Mutating a nanobody against a stress-response A/B barrel protein

The target is a stress-response A/B barrel domain-containing protein from Sphingomonadaceae.

Target sequence: MAVVAALGSSIIAGRAIAAGSGGRKQMVHHVFFWMKTPGRWTDVDKLIAGLETLRAIPEIRELRIGVPADTENRSVVDGSYGVSELMVFDTVEDQRRYQDHPIHKRFVESCGELWDRVVVYDSIDV

Starting nanobody, numbered sequentially along its chain: EVQLQASGGGLVQPGGSLRLSCAASGIIFSDYAVSWYRQAPGKQREVVATISRVDLTFYQDSVEGRFTISRDMAKNTVYLQMNSLKPEDTAVYFCNALNNTYGKKSYWGQGTQVTVSS

A model of the two together, with the target as the first chain:
Amino acid sequence: MAVVAALGSSIIAGRAIAAGSGGRKQMVHHVFFWMKTPGRWTDVDKLIAGLETLRAIPEIRELRIGVPADTENRSVVDGSYGVSELMVFDTVEDQRRYQDHPIHKRFVESCGELWDRVVVYDSIDV
Amino acid sequence: EVQLQASGGGLVQPGGSLRLSCAASGIIFSDYAVSWYRQAPGKQREVVATISRVDLTFYQDSVEGRFTISRDMAKNTVYLQMNSLKPEDTAVYFCNALNNTYGKKSYWGQGTQVTVSS
């Protein structure tokens, strides 16, 4: 099963890109949170502190936590979110393991009531 | 050179207590998320407790209420206080320090054996 099953999920390891560049093509998991109570900075502080706890999850290669930058207001700049989270993973599978990690589940339990809306952009390096 | 030195393991009866220590040199622990992991024979290494850079803590369900992780910044040391120990807590315990703000830096201490038996 294990040896033969690698062929069953075969298409997983058979891709040419996985052979040559899989280890170099990282993914970015970029998350934007809109707070249920905009302007309540104690909630923003709580969410930032909660995101800081994710840093201990070993699959995360990089974690940046931010708020909207004070840049020029242009129509293409969406500064309406309260908190941002940028994560880098070596693979899509590592992102999935992050999602299932007990620390991540605890973060959602502790902080999930703080936001009203979440938008996620997952991208892979070219 | 970064070194994490874990200590405090031993043999203890069920219901007993131990305090593990992880002392660091070459890094400042306040810049790192610090975790205790354990590995029982034949099992995968699993996270037991973590203290974040903002001093918020995480505990695996099986140890919550019994174990307490803490940080002493003056001694650059993280502790795991283990109370009400059970035979299933028997494992080698490892500390890990992790910072991934600008790429991942991860350091492991040597293991310390904890054995809980009557």

All structures and binding effects described here are computed predictions rather than measurements.

1. What happens when the binder takes R53L in CDR2 together with N100E and Y102K in CDR3? Prediction: the variant ranks far worse, and the starting sequence remains the working design. Originally, binder R53 forms a salt bridge with target E52, binder N100 hydrogen-bonds to target R55, I60 and L63, and binder Y102 rests against target R64. The variant cannot be placed reliably on the target. Lost polar contacts are a plausible cause, but this trial cannot separate the three mutations.

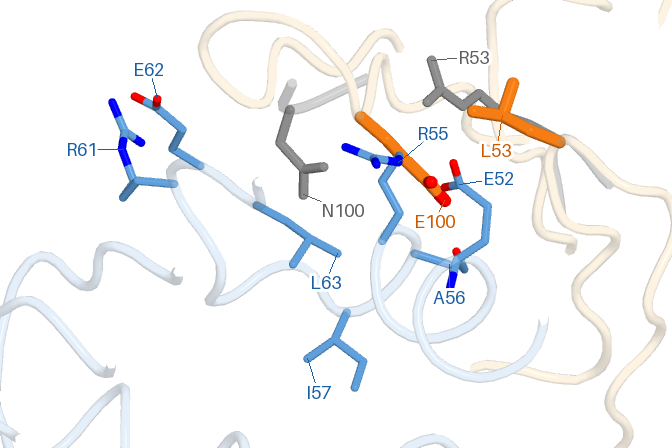
N100E and R53L overlaid on the earlier pose near target E52, R55 and L63, with old side chains gray, new ones orange and target residues blue. These views use one predicted model apiece and draw its polar contacts as dashes; a bond that most other predictions lack is treated as absent in the text.

2. How does the binder respond to F58V, which replaces a CDR2 ring with a small branched side chain? Prediction: the mutation is expected to hurt, so F58 stays. Phenylalanine lies against P102, I103 and R106 on a target helix. Valine still meets I103 and R106 but loses P102, which suggests that it is too short to cover the whole patch.

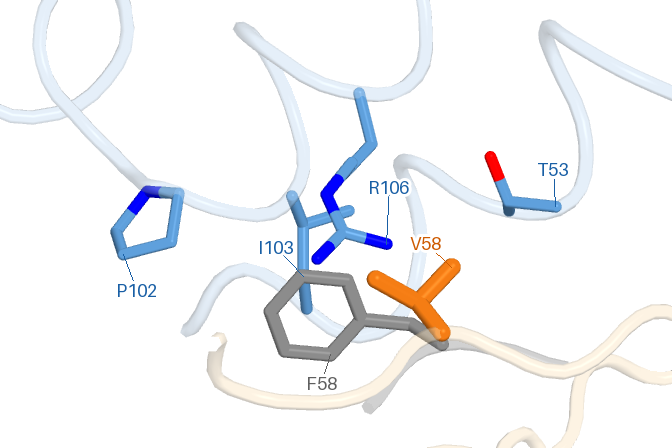
F58V beside target T53, P102, I103 and R106.

3. What if three binder side chains grow at once, through S35F in CDR1 and V54M and F58W in CDR2? Prediction: the combination comes out far behind and is dropped. In the working design, S35 grazes target A56, V54 sits against target A49 and E52, and F58 covers the patch around target I103. The added bulk may crowd these helical surfaces, but there is no dependable model of the new complex, and no single mutation can be blamed.

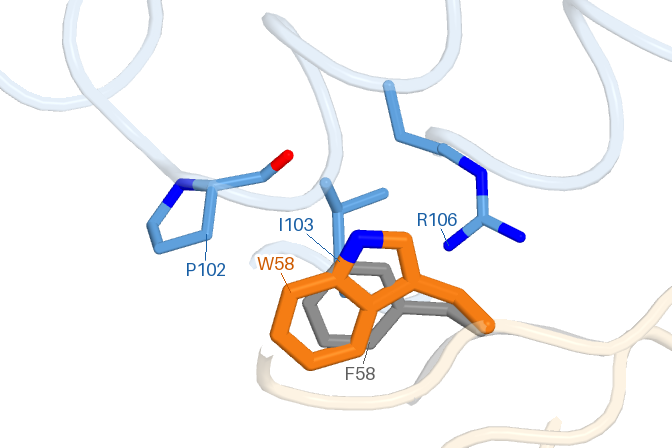
F58W overlaid on the earlier pose, with target P102, I103 and R106.

4. Can another polar residue stand in for the CDR3 asparagine, as in N100T? Prediction: the exchange is highly damaging, and N100 is retained. Its amide hydrogen-bonds to the target backbone at R55 and I60, while its own backbone pairs with that of target L63. With threonine, the binder finds no convincing position. A shorter, branched side chain bearing a hydroxyl probably cannot reproduce the reach and bonding geometry of the amide.

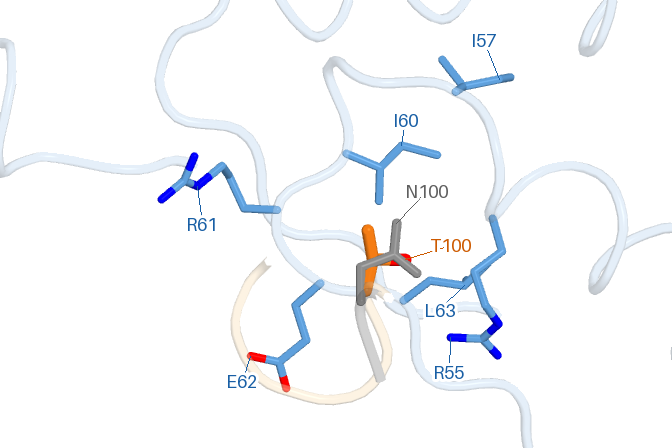
N100T overlaid on the earlier pose, near target R55, I60 and L63.

5. What does removing a CDR2 charge with R53V do? Prediction: it greatly destabilizes the complex, so the working design is unchanged. Binder R53 has mixed surroundings, forming a salt bridge with target E52 while lying against the similarly charged target R55. Valine would remove both attraction and repulsion, and the variant's placement is uncertain. The salt bridge and the long side chain appear to be worth more than the repulsion costs.

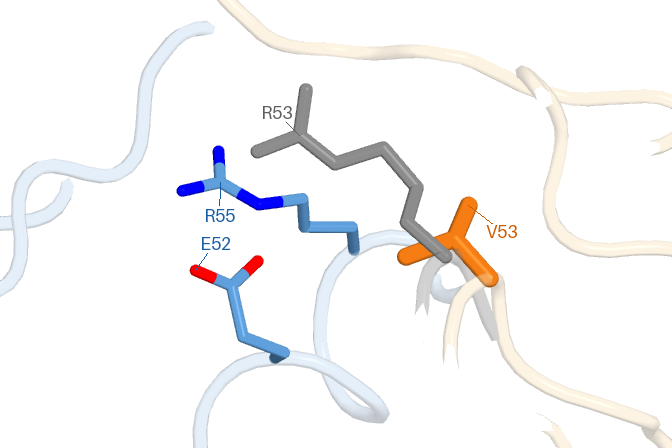
R53V with target E52 and R55.

6. How does S35I, a hydrophobic replacement in CDR1, fare? Prediction: it ranks about the same, and S35 stays. Isoleucine presses against target A56, which serine only skims. Binder L98 also gains contact with A56, and binder G103 gains a backbone hydrogen bond to target E62, but binder A33 loses its contact with A56. These gains and losses may roughly cancel.

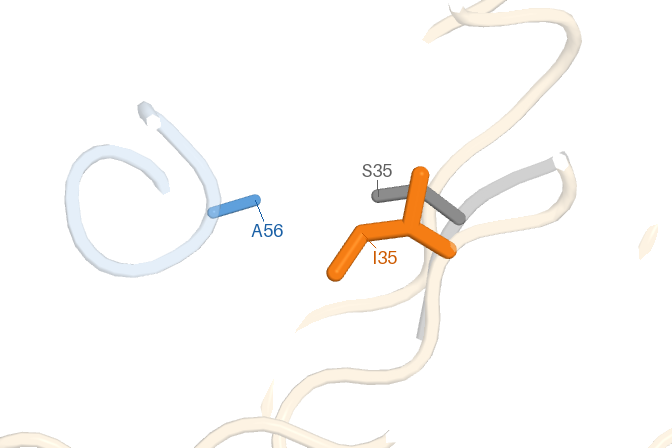
S35I next to target A56.

7. What follows from removing a CDR2 side chain with L56G? Prediction: the variant comes out ahead and becomes the working design. Leucine contacts target A49 and T53, whereas glycine only brushes T53. Nearby, binder S52 gains a contact with target E52. Glycine allows backbone shapes that other residues disfavor, so the loop may settle more comfortably against the helix, even at the price of a hydrophobic contact.

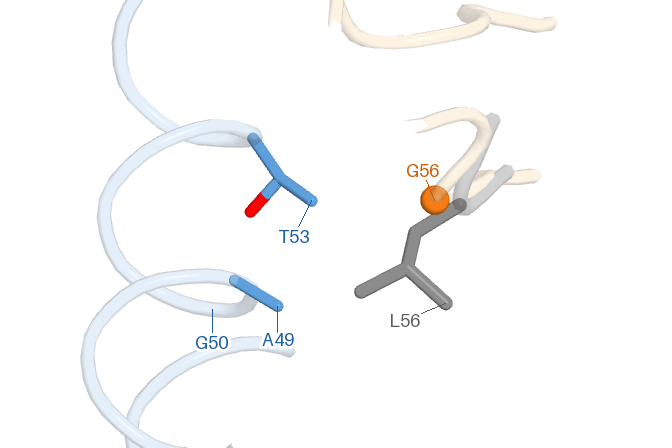
L56G beside target A49, G50 and T53.

8. Does the binder accept N100D, which keeps the shape of this CDR3 residue but adds a negative charge? Prediction: the variant ranks far worse and is discarded. No trustworthy bound arrangement emerges. Aspartate might seem suited to the neighboring target R55, but its charged side chain cannot donate hydrogen bonds to the target backbone at R55 and I60 as asparagine can. Together with N100T, this points to a need for the amide itself.

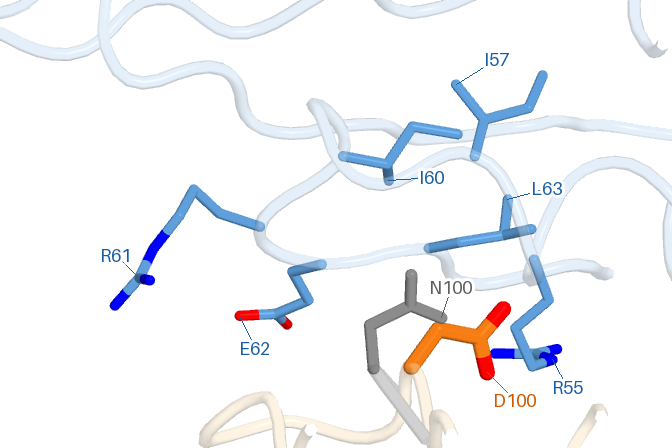
N100D overlaid on the earlier pose, near target R55, I60 and L63.

9. Does moving a side-chain branch matter, as with L98I in CDR3? Prediction: the mutation is advantageous, and it joins L56G in the working design. Leucine has only glancing contact with target R55, A56 and P58, while isoleucine settles against A56. Binder N100 loses its hydrogen bond to the backbone of target I60, so the closer nonpolar fit seems to outweigh that particular bond.

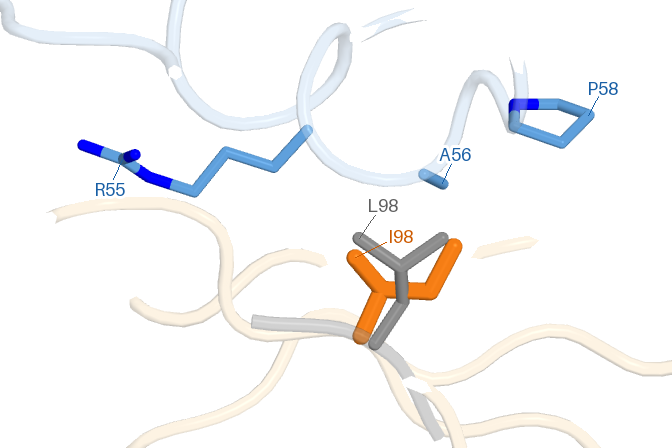
L98I with target R55, A56 and P58.

10. What is the effect of adding a hydroxyl to the CDR2 ring with F58Y? Prediction: it is tolerated, with no clear gain, and is not adopted here. Tyrosine covers target P102, I103 and R106 just as phenylalanine does. The shared ring apparently supplies what this patch needs, and the hydroxyl adds no evident interaction.

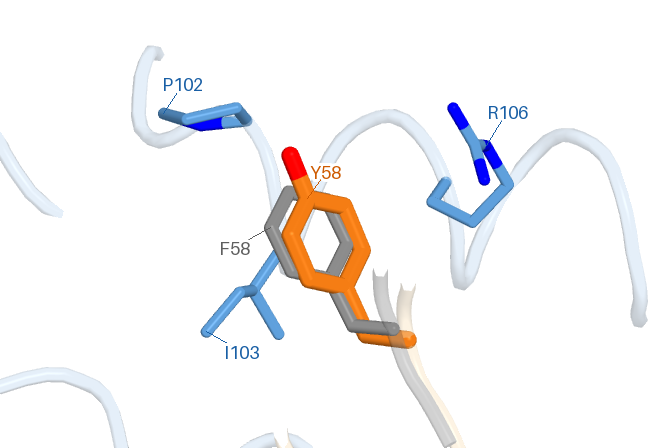
F58Y beside target P102, I103 and R106.

11. How do R53Y in CDR2 and T101D and K104R in CDR3 perform together? Prediction: they are expected to hurt badly, and none is kept. Beforehand, binder R53 pairs with target E52, binder T101 hydrogen-bonds to target R55, and binder K104 bonds to the target backbone at P58 and R61. The variant's contacts are too uncertain to read. Given R53V, losing the arginine could be enough, although the other mutations may contribute.

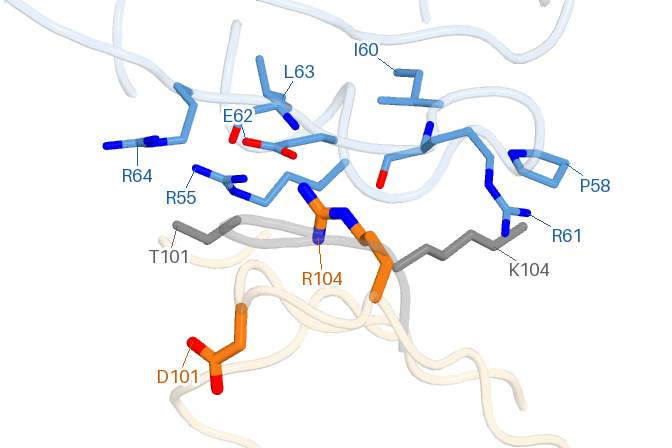
K104R and T101D overlaid on the earlier pose, near target R55, P58 and R61.

12. What comes of placing histidine in CDR2 through T57H? Prediction: the ranking is essentially unchanged, so T57 remains. Both threonine and histidine make only marginal contact with target T53. This binder position probably lies too far toward the rim of the interface for the exchange to matter.

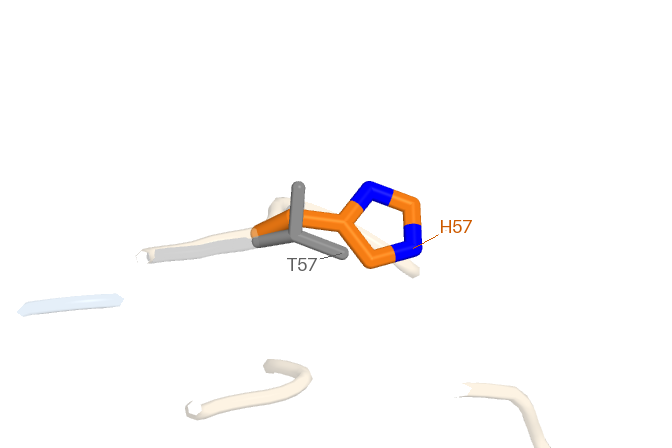
T57H, with no target residue close enough to be drawn.

13. Can leucine take the place of the CDR2 phenylalanine, as in F58L? Prediction: the mutation destabilizes the complex and is set aside. Leucine keeps target I103 and R106 and picks up T53, but gives up P102. Binder T50 also loses its contact with target A56. Since valine likewise misses P102 and tyrosine retains it, a flat ring seems to suit this patch better than an aliphatic side chain.

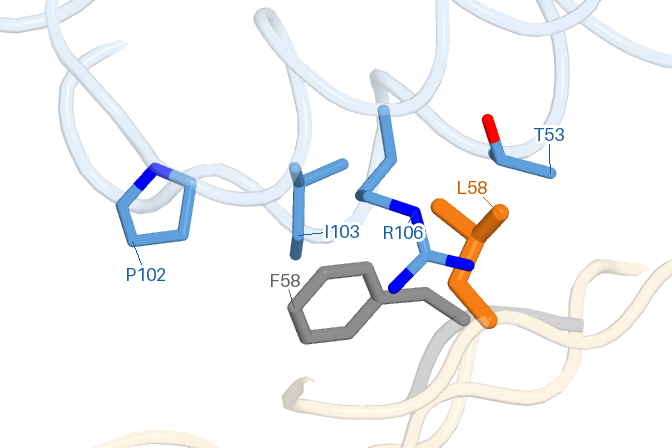
F58L with target T53, P102, I103 and R106.

14. What does a larger, nonpolar side chain bring to CDR2 in T50L? Prediction: the variant comes out about level, and the working design keeps T50. Threonine contacts target A56, while leucine extends to target T53 and I103 as well. Meanwhile, binder A33 loses contact with target R55. As with S35I, a gain at one position may be offset at its neighbor.

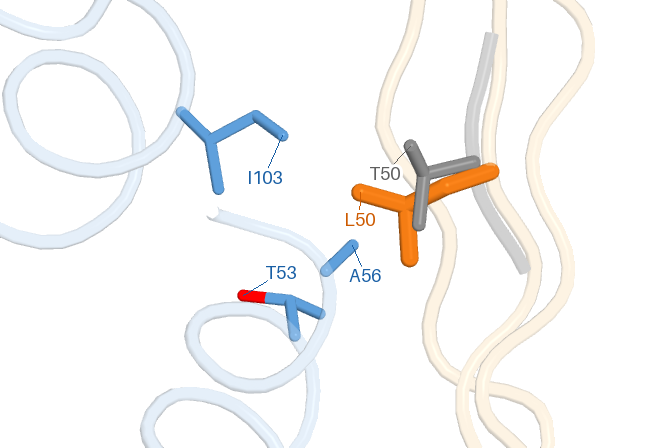
T50L among target T53, A56 and I103.

15. What happens when F58Y in CDR2 is combined with Y102G and K104Y in CDR3? Prediction: the set ranks better, and all three enter the working design. Binder Y58 keeps the same partners. Binder G102 gives up the tyrosine's contact with target R64 and only grazes target E62. Binder Y104 preserves the hydrogen bond to the backbone of target P58, lies against target I60 and R61, and hydrogen-bonds to R61, though the earlier backbone pairing with that residue is gone. Replacing lysine also removes a positive charge beside this arginine. Elsewhere, binder I98 reaches target P58, binder N100 regains its bond to target I60 and meets target E62, and binder T101 loses its bond to target R55. F58Y alone is neutral, so the CDR3 pair probably drives the gain, perhaps through reduced repulsion and a better loop fit, but neither mutation is tested separately.

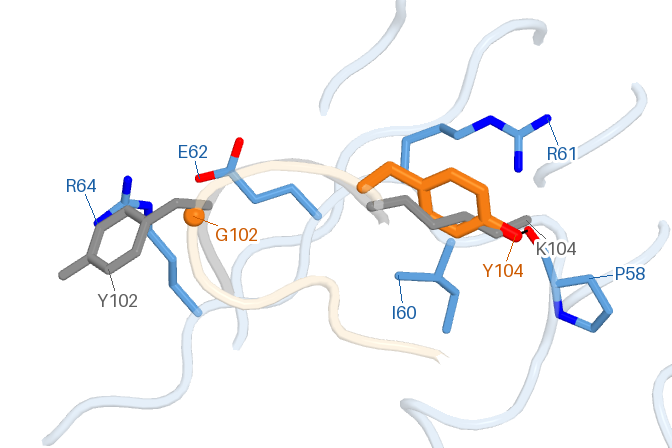
K104Y and Y102G with target P58, I60, R61, E62 and R64.

16. How does lengthening a CDR1 side chain with A33M turn out? Prediction: the variant falls far behind, and A33 stays. The alanine's methyl group sits directly against target R55 and A56. With methionine, the complex cannot be modelled with confidence, plausibly because this close approach leaves no room for a long side chain.

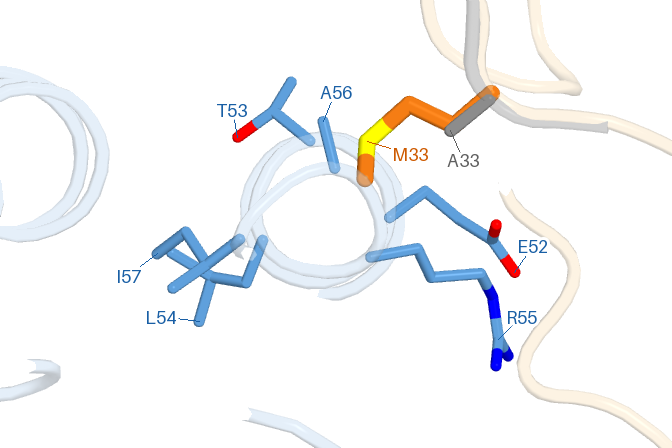
A33M overlaid on the earlier pose, near target E52, R55 and A56.

The best design comes from trial 15 and carries L56G, F58Y, L98I, Y102G and K104Y. It ranks far better than the start, and its interface is predicted with confidence.

Final sequence: EVQLQASGGGLVQPGGSLRLSCAASGIIFSDYAVSWYRQAPGKQREVVATISRVDGTYYQDSVEGRFTISRDMAKNTVYLQMNSLKPEDTAVYFCNAINNTGGYKSYWGQGTQVTVSS

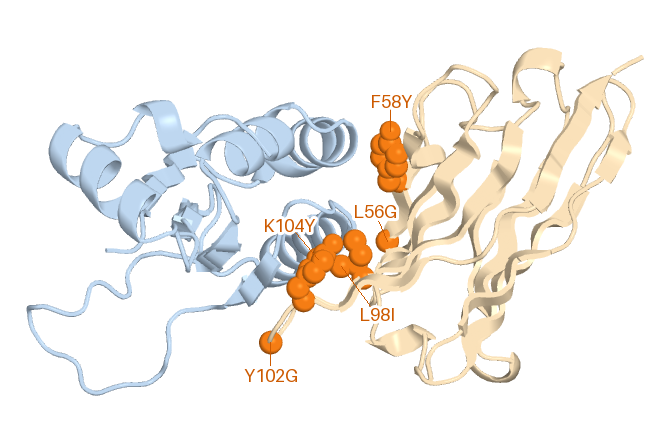
The final complex, with the target pale blue, the binder pale orange and side chains that differ from the start as orange spheres.

Against this target, the predictions favor keeping two polar anchors in the binder. Position 100 appears to need asparagine, whose amide bonds to the target backbone at R55 and I60, since even threonine and aspartate rank far worse. Position 53 favors arginine paired with target E52, despite the positive charge of target R55 nearby.

Around those anchors, the preferences seem largely a matter of shape. Binder position 58 favors phenylalanine or tyrosine across target P102, I103 and R106, and in the final model binder framework residues D61 and E64 form salt bridges with that arginine. Target A56 is best met by a small alanine at binder position 33 and isoleucine at 98. Glycine is preferred to leucine at binder position 56. In CDR3, G102 and Y104 are favored as part of a combination, with the tyrosine lying along target I60 and R61.

The predictions argue against replacing binder N100 or R53, putting a long side chain at position 33, exchanging the ring at 58 for valine or leucine, or enlarging positions 35, 54 and 58 together. Extra hydrophobic contact at binder position 35 or 50 alone brings no expected advantage.